Designing a minibinder for an NmrA-like protein

The binder covers a surface of helices and loops on an NmrA-like domain-containing protein from Actinomycetes, where hydrophobic patches lie beside polar groups and exposed arginines. All structures and binding outcomes here are computed, with no measurements behind them.

Target: MTTATPSGDPLFLVTGATGQSGSHAVALLRERGLRVRALARGQDERAQRLRDLGAEVLEVDIFNYTQIRDATEGVHAAYFNFPPAPGYVEAAAKFADAATSSGVHAVVEMSQRGIRPEMSGRVGLQHWIVERLFDRTPMVTTHLRATIFLHWLENFWVRPSADEGLLRLPVGDARFAPINTFDAARVAVAVLQDPDAHDRQRYDLFGAEELDWHQIAAKVQATLGIPVRYESVEIAEMNAALTAGGIPGWLVHHHADVAQEIRDGIFSGMNDLVMTISGAPPATIEQSVEINRAFYDTNGPLALTDELLGRR

Starting binder: SEAFVRFLKELQKRYGPELSEEVKKMAKELLKKPAEEITLEDKQKFFKLAEDFDDFIEIVNLYIAYL

Each variant is compared with the baseline, the best design so far. Mutations are always in the binder.

Q: Would a variant with R14Q, L40I, N61Q and Y63W lose its grip?

A: Yes, its predicted grip loosens greatly, and no reliable pose emerges. In the baseline, Arg14 on the binder's first helix hydrogen-bonds to target Asn299 and the backbone of Glu154 and Trp157. Binder Asn61 bonds to target Asn155 and His255. Changing these side chains' reach may disrupt both networks.

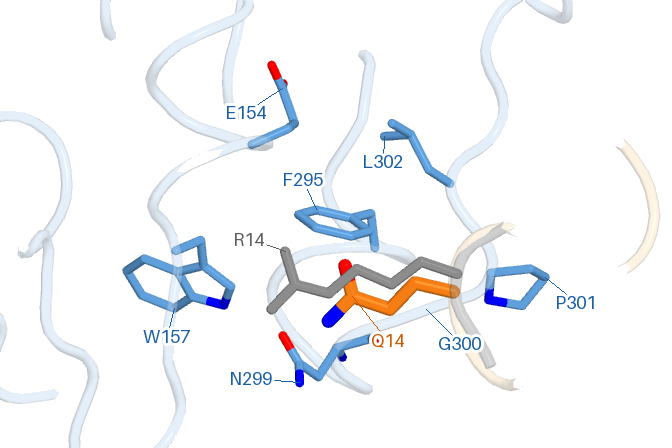
R14Q overlaid on the baseline pose near target Glu154, Trp157 and Asn299, with the old side chain gray, the new orange and the target blue. Throughout, dashed lines are the polar contacts of just the one model drawn; the text goes by what most predictions agree on, which may be fewer bonds.

Q: Is the effect of K13T, R14Q and D54E positive, negative or null?

A: Strongly negative, by prediction. Binder Gln14 only grazes target Asn299, and Thr13 loses lysine's bond to the target Thr298 backbone. In the binder's loop, Glu54 keeps its charge but lacks aspartate's salt bridges to target Arg41 and Arg46.

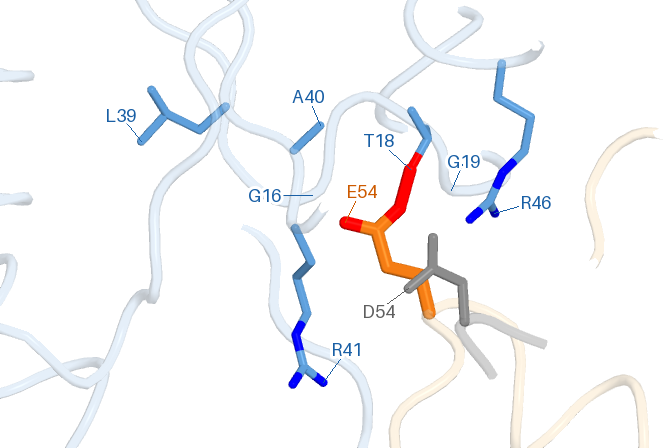
D54E beside target Thr18, Arg41 and Arg46.

Q: Which way do F53T, F56L and I57F shift affinity?

A: Upward; predicted affinity rises, and this becomes the baseline. On the binder's fourth helix, Ile57 touched target Pro84 and Leu251. Phe57 also reaches Pro83, Trp250, His254 and His255, so its broad ring plausibly fills this hydrophobic patch better. Binder Leu56 gives up target Pro248, while Thr53 gains a backbone bond to target Arg41.

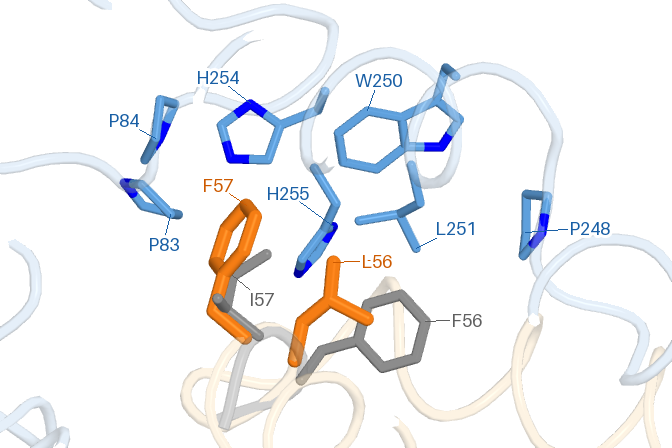
I57F and F56L among target Pro84, Trp250, Leu251 and His255.

Q: What's the verdict on Y15N, T53Y, E58H and Y66I?

A: Neutral. Predicted binding is about the same, so the baseline stays. Binder Asn15 loses tyrosine's contacts with target Asn155 and Leu302, Tyr53 loses the bond to target Arg41, and Ile66 only brushes target Val158. These contacts may be dispensable, or offset by a new backbone bond between binder Leu62 and target Asn155.

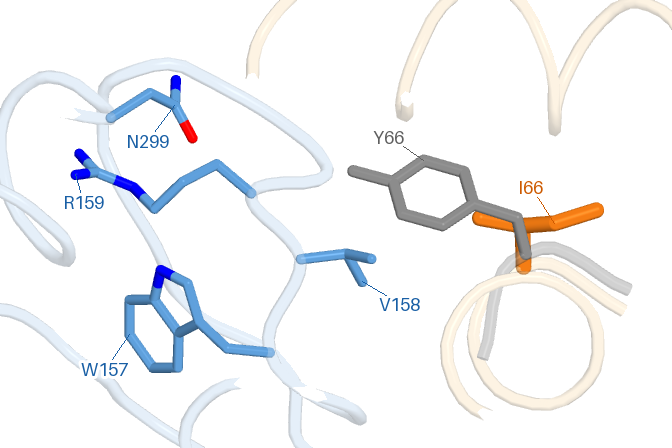
Y66I near target Val158 and Asn299.

Q: Would R14Q, P17V, E18W and N61T loosen the grip?

A: Yes, sharply in the model, which finds no dependable pose. Binder Arg14 and Asn61 are again replaced, and tryptophan cannot reproduce binder Glu18's salt bridges to target Arg46 and Arg49.

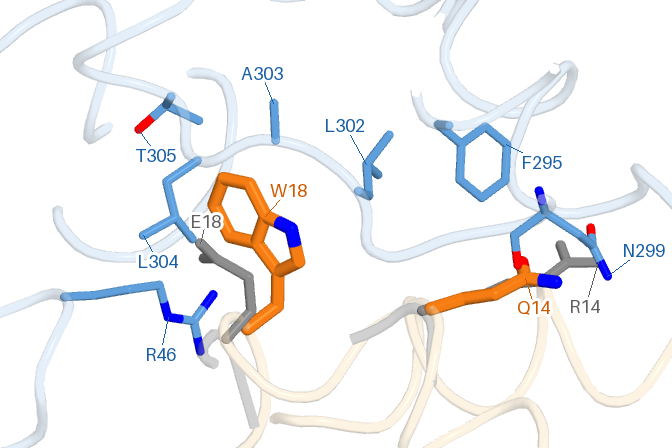
E18W and R14Q overlaid on the baseline pose near target Arg46, Phe295 and Asn299.

Q: Do K13R, F57I and V60I have a positive, negative or null effect?

A: Negative, as computed. Back at isoleucine, binder position 57 keeps only target Pro84, which supports the case for a ring there. Binder Ile60 adds target Leu251, apparently without compensating, and binder Glu10 and Arg14 lose their bonds to target Asn299.

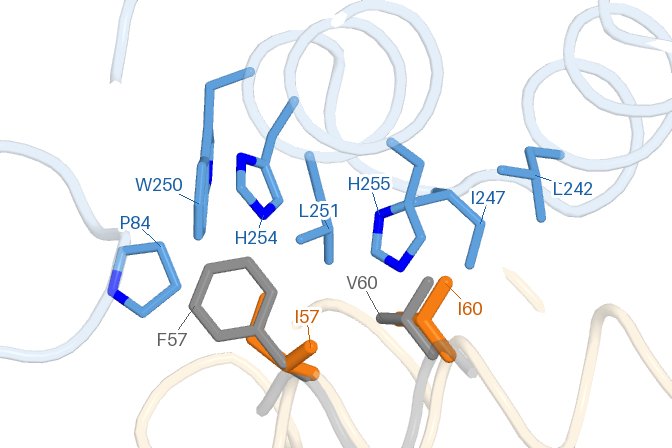
F57I and V60I among target Pro84, Ile247, Leu251 and His255.

Q: In which direction do Y15Q, Q44Y, F57Y and L67P move affinity?

A: Steeply downward by prediction, with no trustworthy pose. Tyrosine brings a hydroxyl into binder Phe57's largely nonpolar surroundings, and proline replaces the terminal leucine that rested on target Ala241. The cause cannot be singled out.

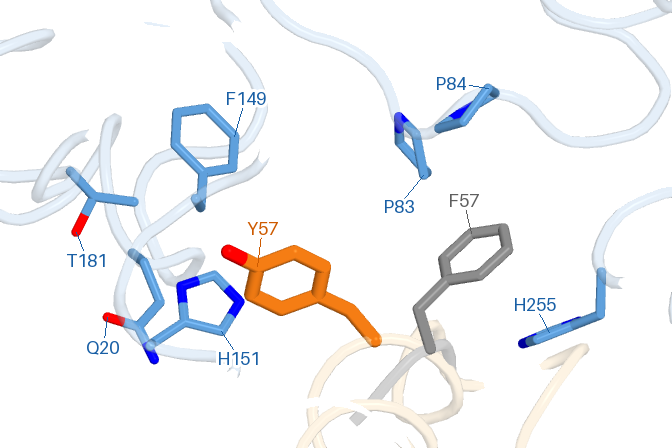
F57Y overlaid on the baseline pose near target Pro83, Pro84 and His255.

Q: What's the verdict on L56N, L62E, A65L and Y66W?

A: Very unfavorable for predicted binding, and the pose is unresolved. Polar asparagine may suit target Trp250 and Leu251 poorly compared with binder Leu56. Binder Ala65 sits against target Phe156, where leucine may be too bulky.

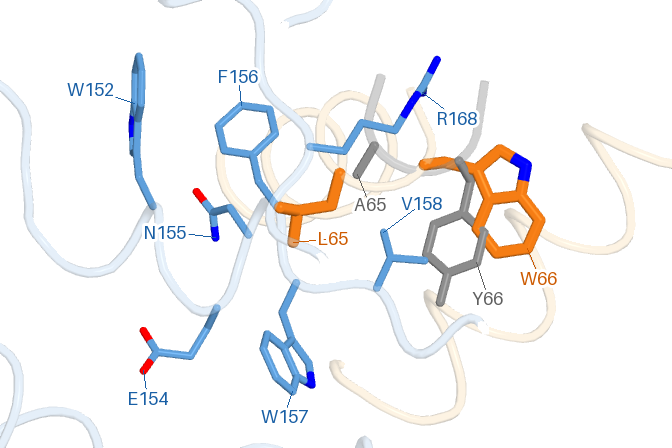
Y66W and A65L overlaid on the baseline pose near target Phe156, Val158 and Arg168.

Q: Would a variant carrying E18D, V60N and I64T lose its hold?

A: Yes, its modelled hold weakens greatly. Binder Ile64 nestled among target Phe156, Met238, Leu242 and His255; smaller, polar threonine keeps only Phe156, probably leaving this pocket underfilled. Binder Asp18 retains the salt bridge to target Arg49 but loses Arg46, while Asn60 gains a hydrogen bond to target His255.

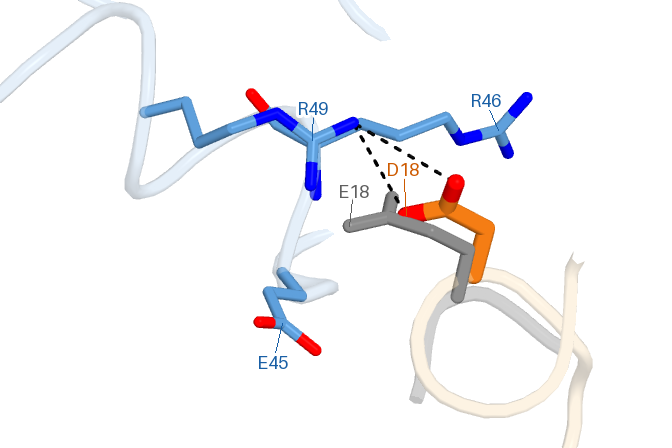
E18D near target Arg46 and Arg49, with the old binder overlaid on the new pose.

Q: Positive, negative or null for R14Y, E18Q and F57G?

A: Heavily negative in the prediction, and the pose shifts. Binder Tyr14 and Gly57 make no lasting target contact, and uncharged Gln18 forms no salt bridges. Hydrogen bonding, packing and charge pairing all suffer together.

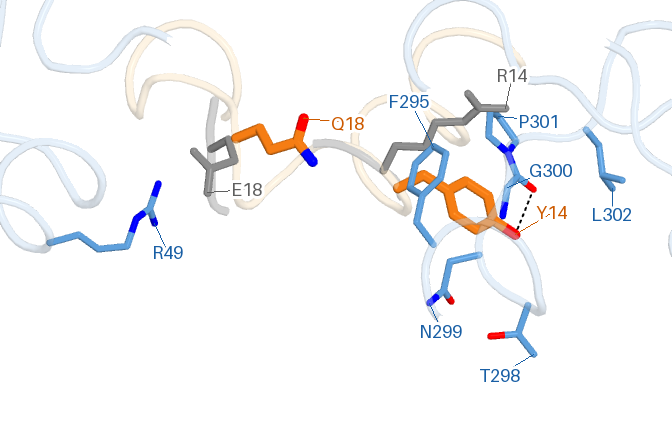
R14Y and E18Q near target Arg49, Phe295 and Asn299.

Q: Where do R14W, E51L, T53E and E58D take affinity?

A: Downward; predicted affinity drops a long way. Binder Trp14 lies against target Phe295, Asn299 and Gly300 but makes none of arginine's hydrogen bonds, suggesting that bulk is no substitute. Binder Leu51 loses a bond to target Trp250, although Asp58 gains one to target His151.

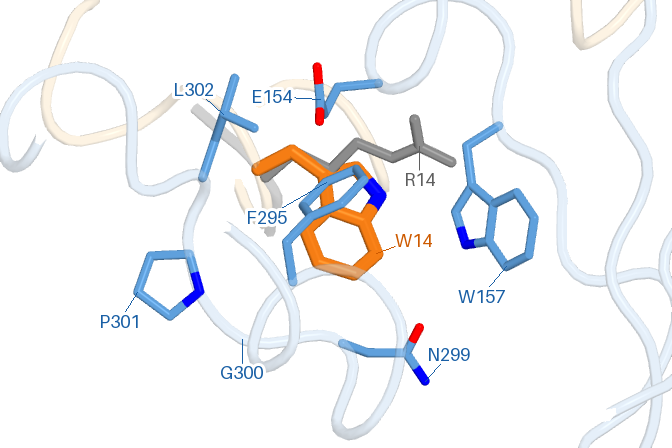
R14W among target Glu154, Trp157, Phe295 and Asn299.

Q: What's the verdict on E18D, D52K, D54F and V60S?

A: Favorable: predicted binding improves, making this the baseline. Binder Phe54 lies against target Arg46, as aromatic rings often do with arginine, and its backbone bonds to target Arg41. Binder Ser60 trades packing on target Ile247 for a hydrogen bond to His255, and Asp18 still pairs with target Arg49. No mutation earns sole credit, but tolerance of Asp18 and a polar residue 60 here points to I64T in the earlier loss.

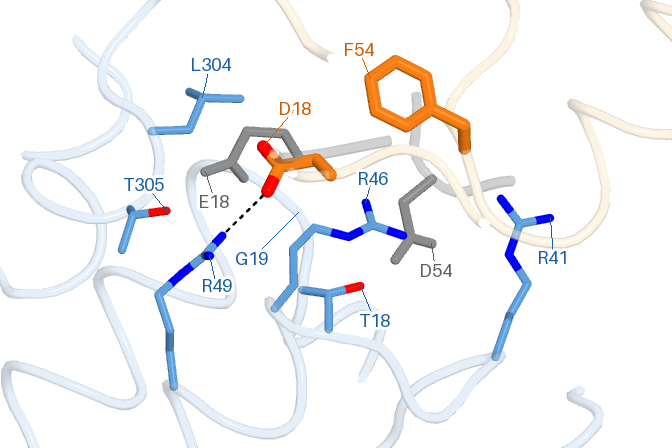
E18D and D54F near target Arg41, Arg46 and Arg49.

Q: Would F4L, F54A and A65M cost the binder its grip?

A: Yes, the computed grip is far looser. Binder Ala54 loses phenylalanine's contacts with target Arg41 and Arg46. Binder Met65 reaches beyond target Phe156 to Val158 and Leu166, but alanine's backbone bond to Arg168 is gone. Binder Phe4 scarcely met the target, so F4L may act through the fold.

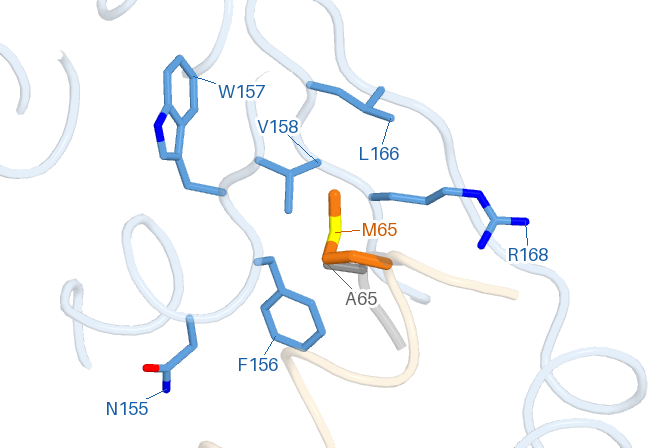
A65M among target Phe156, Val158, Leu166 and Arg168.

Q: Are L40N, E51F and A65M positive, negative or null together?

A: Strongly negative by prediction, with no credible pose. Binder Leu40 only skimmed the target, and Glu51 bonded to target Arg41 through its backbone, so those contacts explain little. Every enlargement of binder Ala65 accompanies a large loss, hinting at limited room.

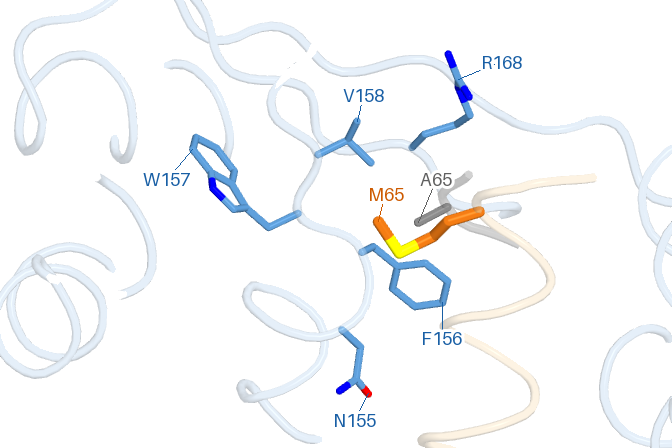
A65M overlaid on the baseline pose near target Phe156, Val158 and Arg168.

Q: Which way does affinity go with T53N, F57Y and S60V?

A: Downward; it is expected to drop. Binder Val60 adds hydrophobic packing but loses serine's bond to target His255. Binder Tyr57 exchanges target Leu251 for Pro84, and Asn53 loses the backbone bond to target Arg46. More packing need not mean better predicted binding.

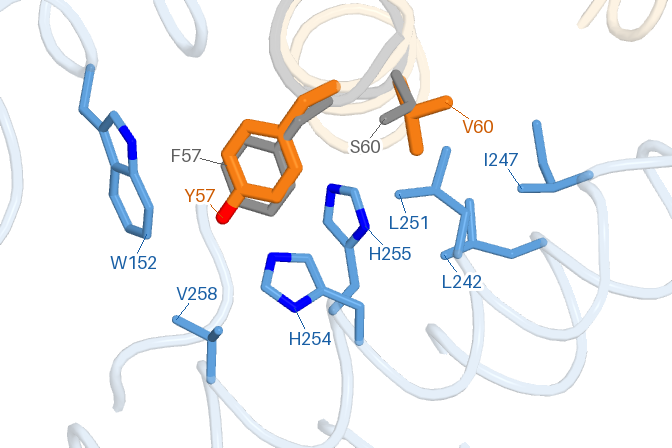
F57Y and S60V among target Trp152, Leu251, His254 and His255.

The best design carries F53T, F56L and I57F plus E18D, D52K, D54F and V60S. It is predicted to bind far better than the start, with a confidently modelled interface.

Final binder: SEAFVRFLKELQKRYGPDLSEEVKKMAKELLKKPAEEITLEDKQKFFKLAEKTFDLFEISNLYIAYL

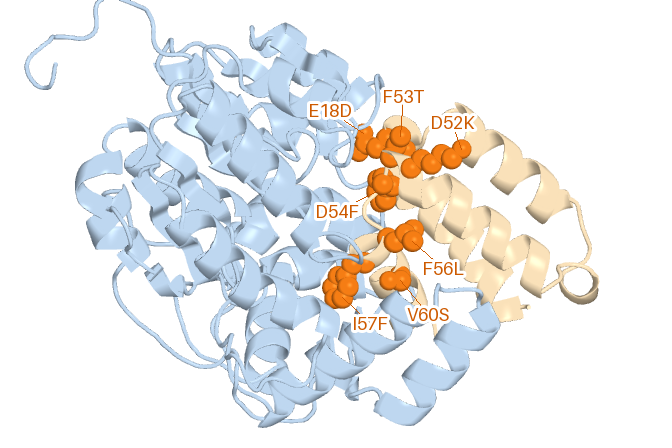
The final complex, with the target pale blue, the binder pale orange and side chains changed from the start as orange spheres.

Because mutations came in groups, individual preferences are inferences. The predictions favor a binder with Arg14 bonding to target Glu154, Trp157 and Asn299, and an acid at 18 facing target Arg49. They favor Phe54 against target Arg46, with Leu56, Phe57 and Ile64 covering the hydrophobic surface around target Leu251, Leu242 and Phe156. Small polar side chains suit binder positions 60 and 61, with serine meeting target His255 and asparagine meeting Asn155. They argue against replacing binder Arg14, removing the charge at 18, shrinking or hydroxylating Phe57, making 56 or 64 polar, and enlarging Ala65.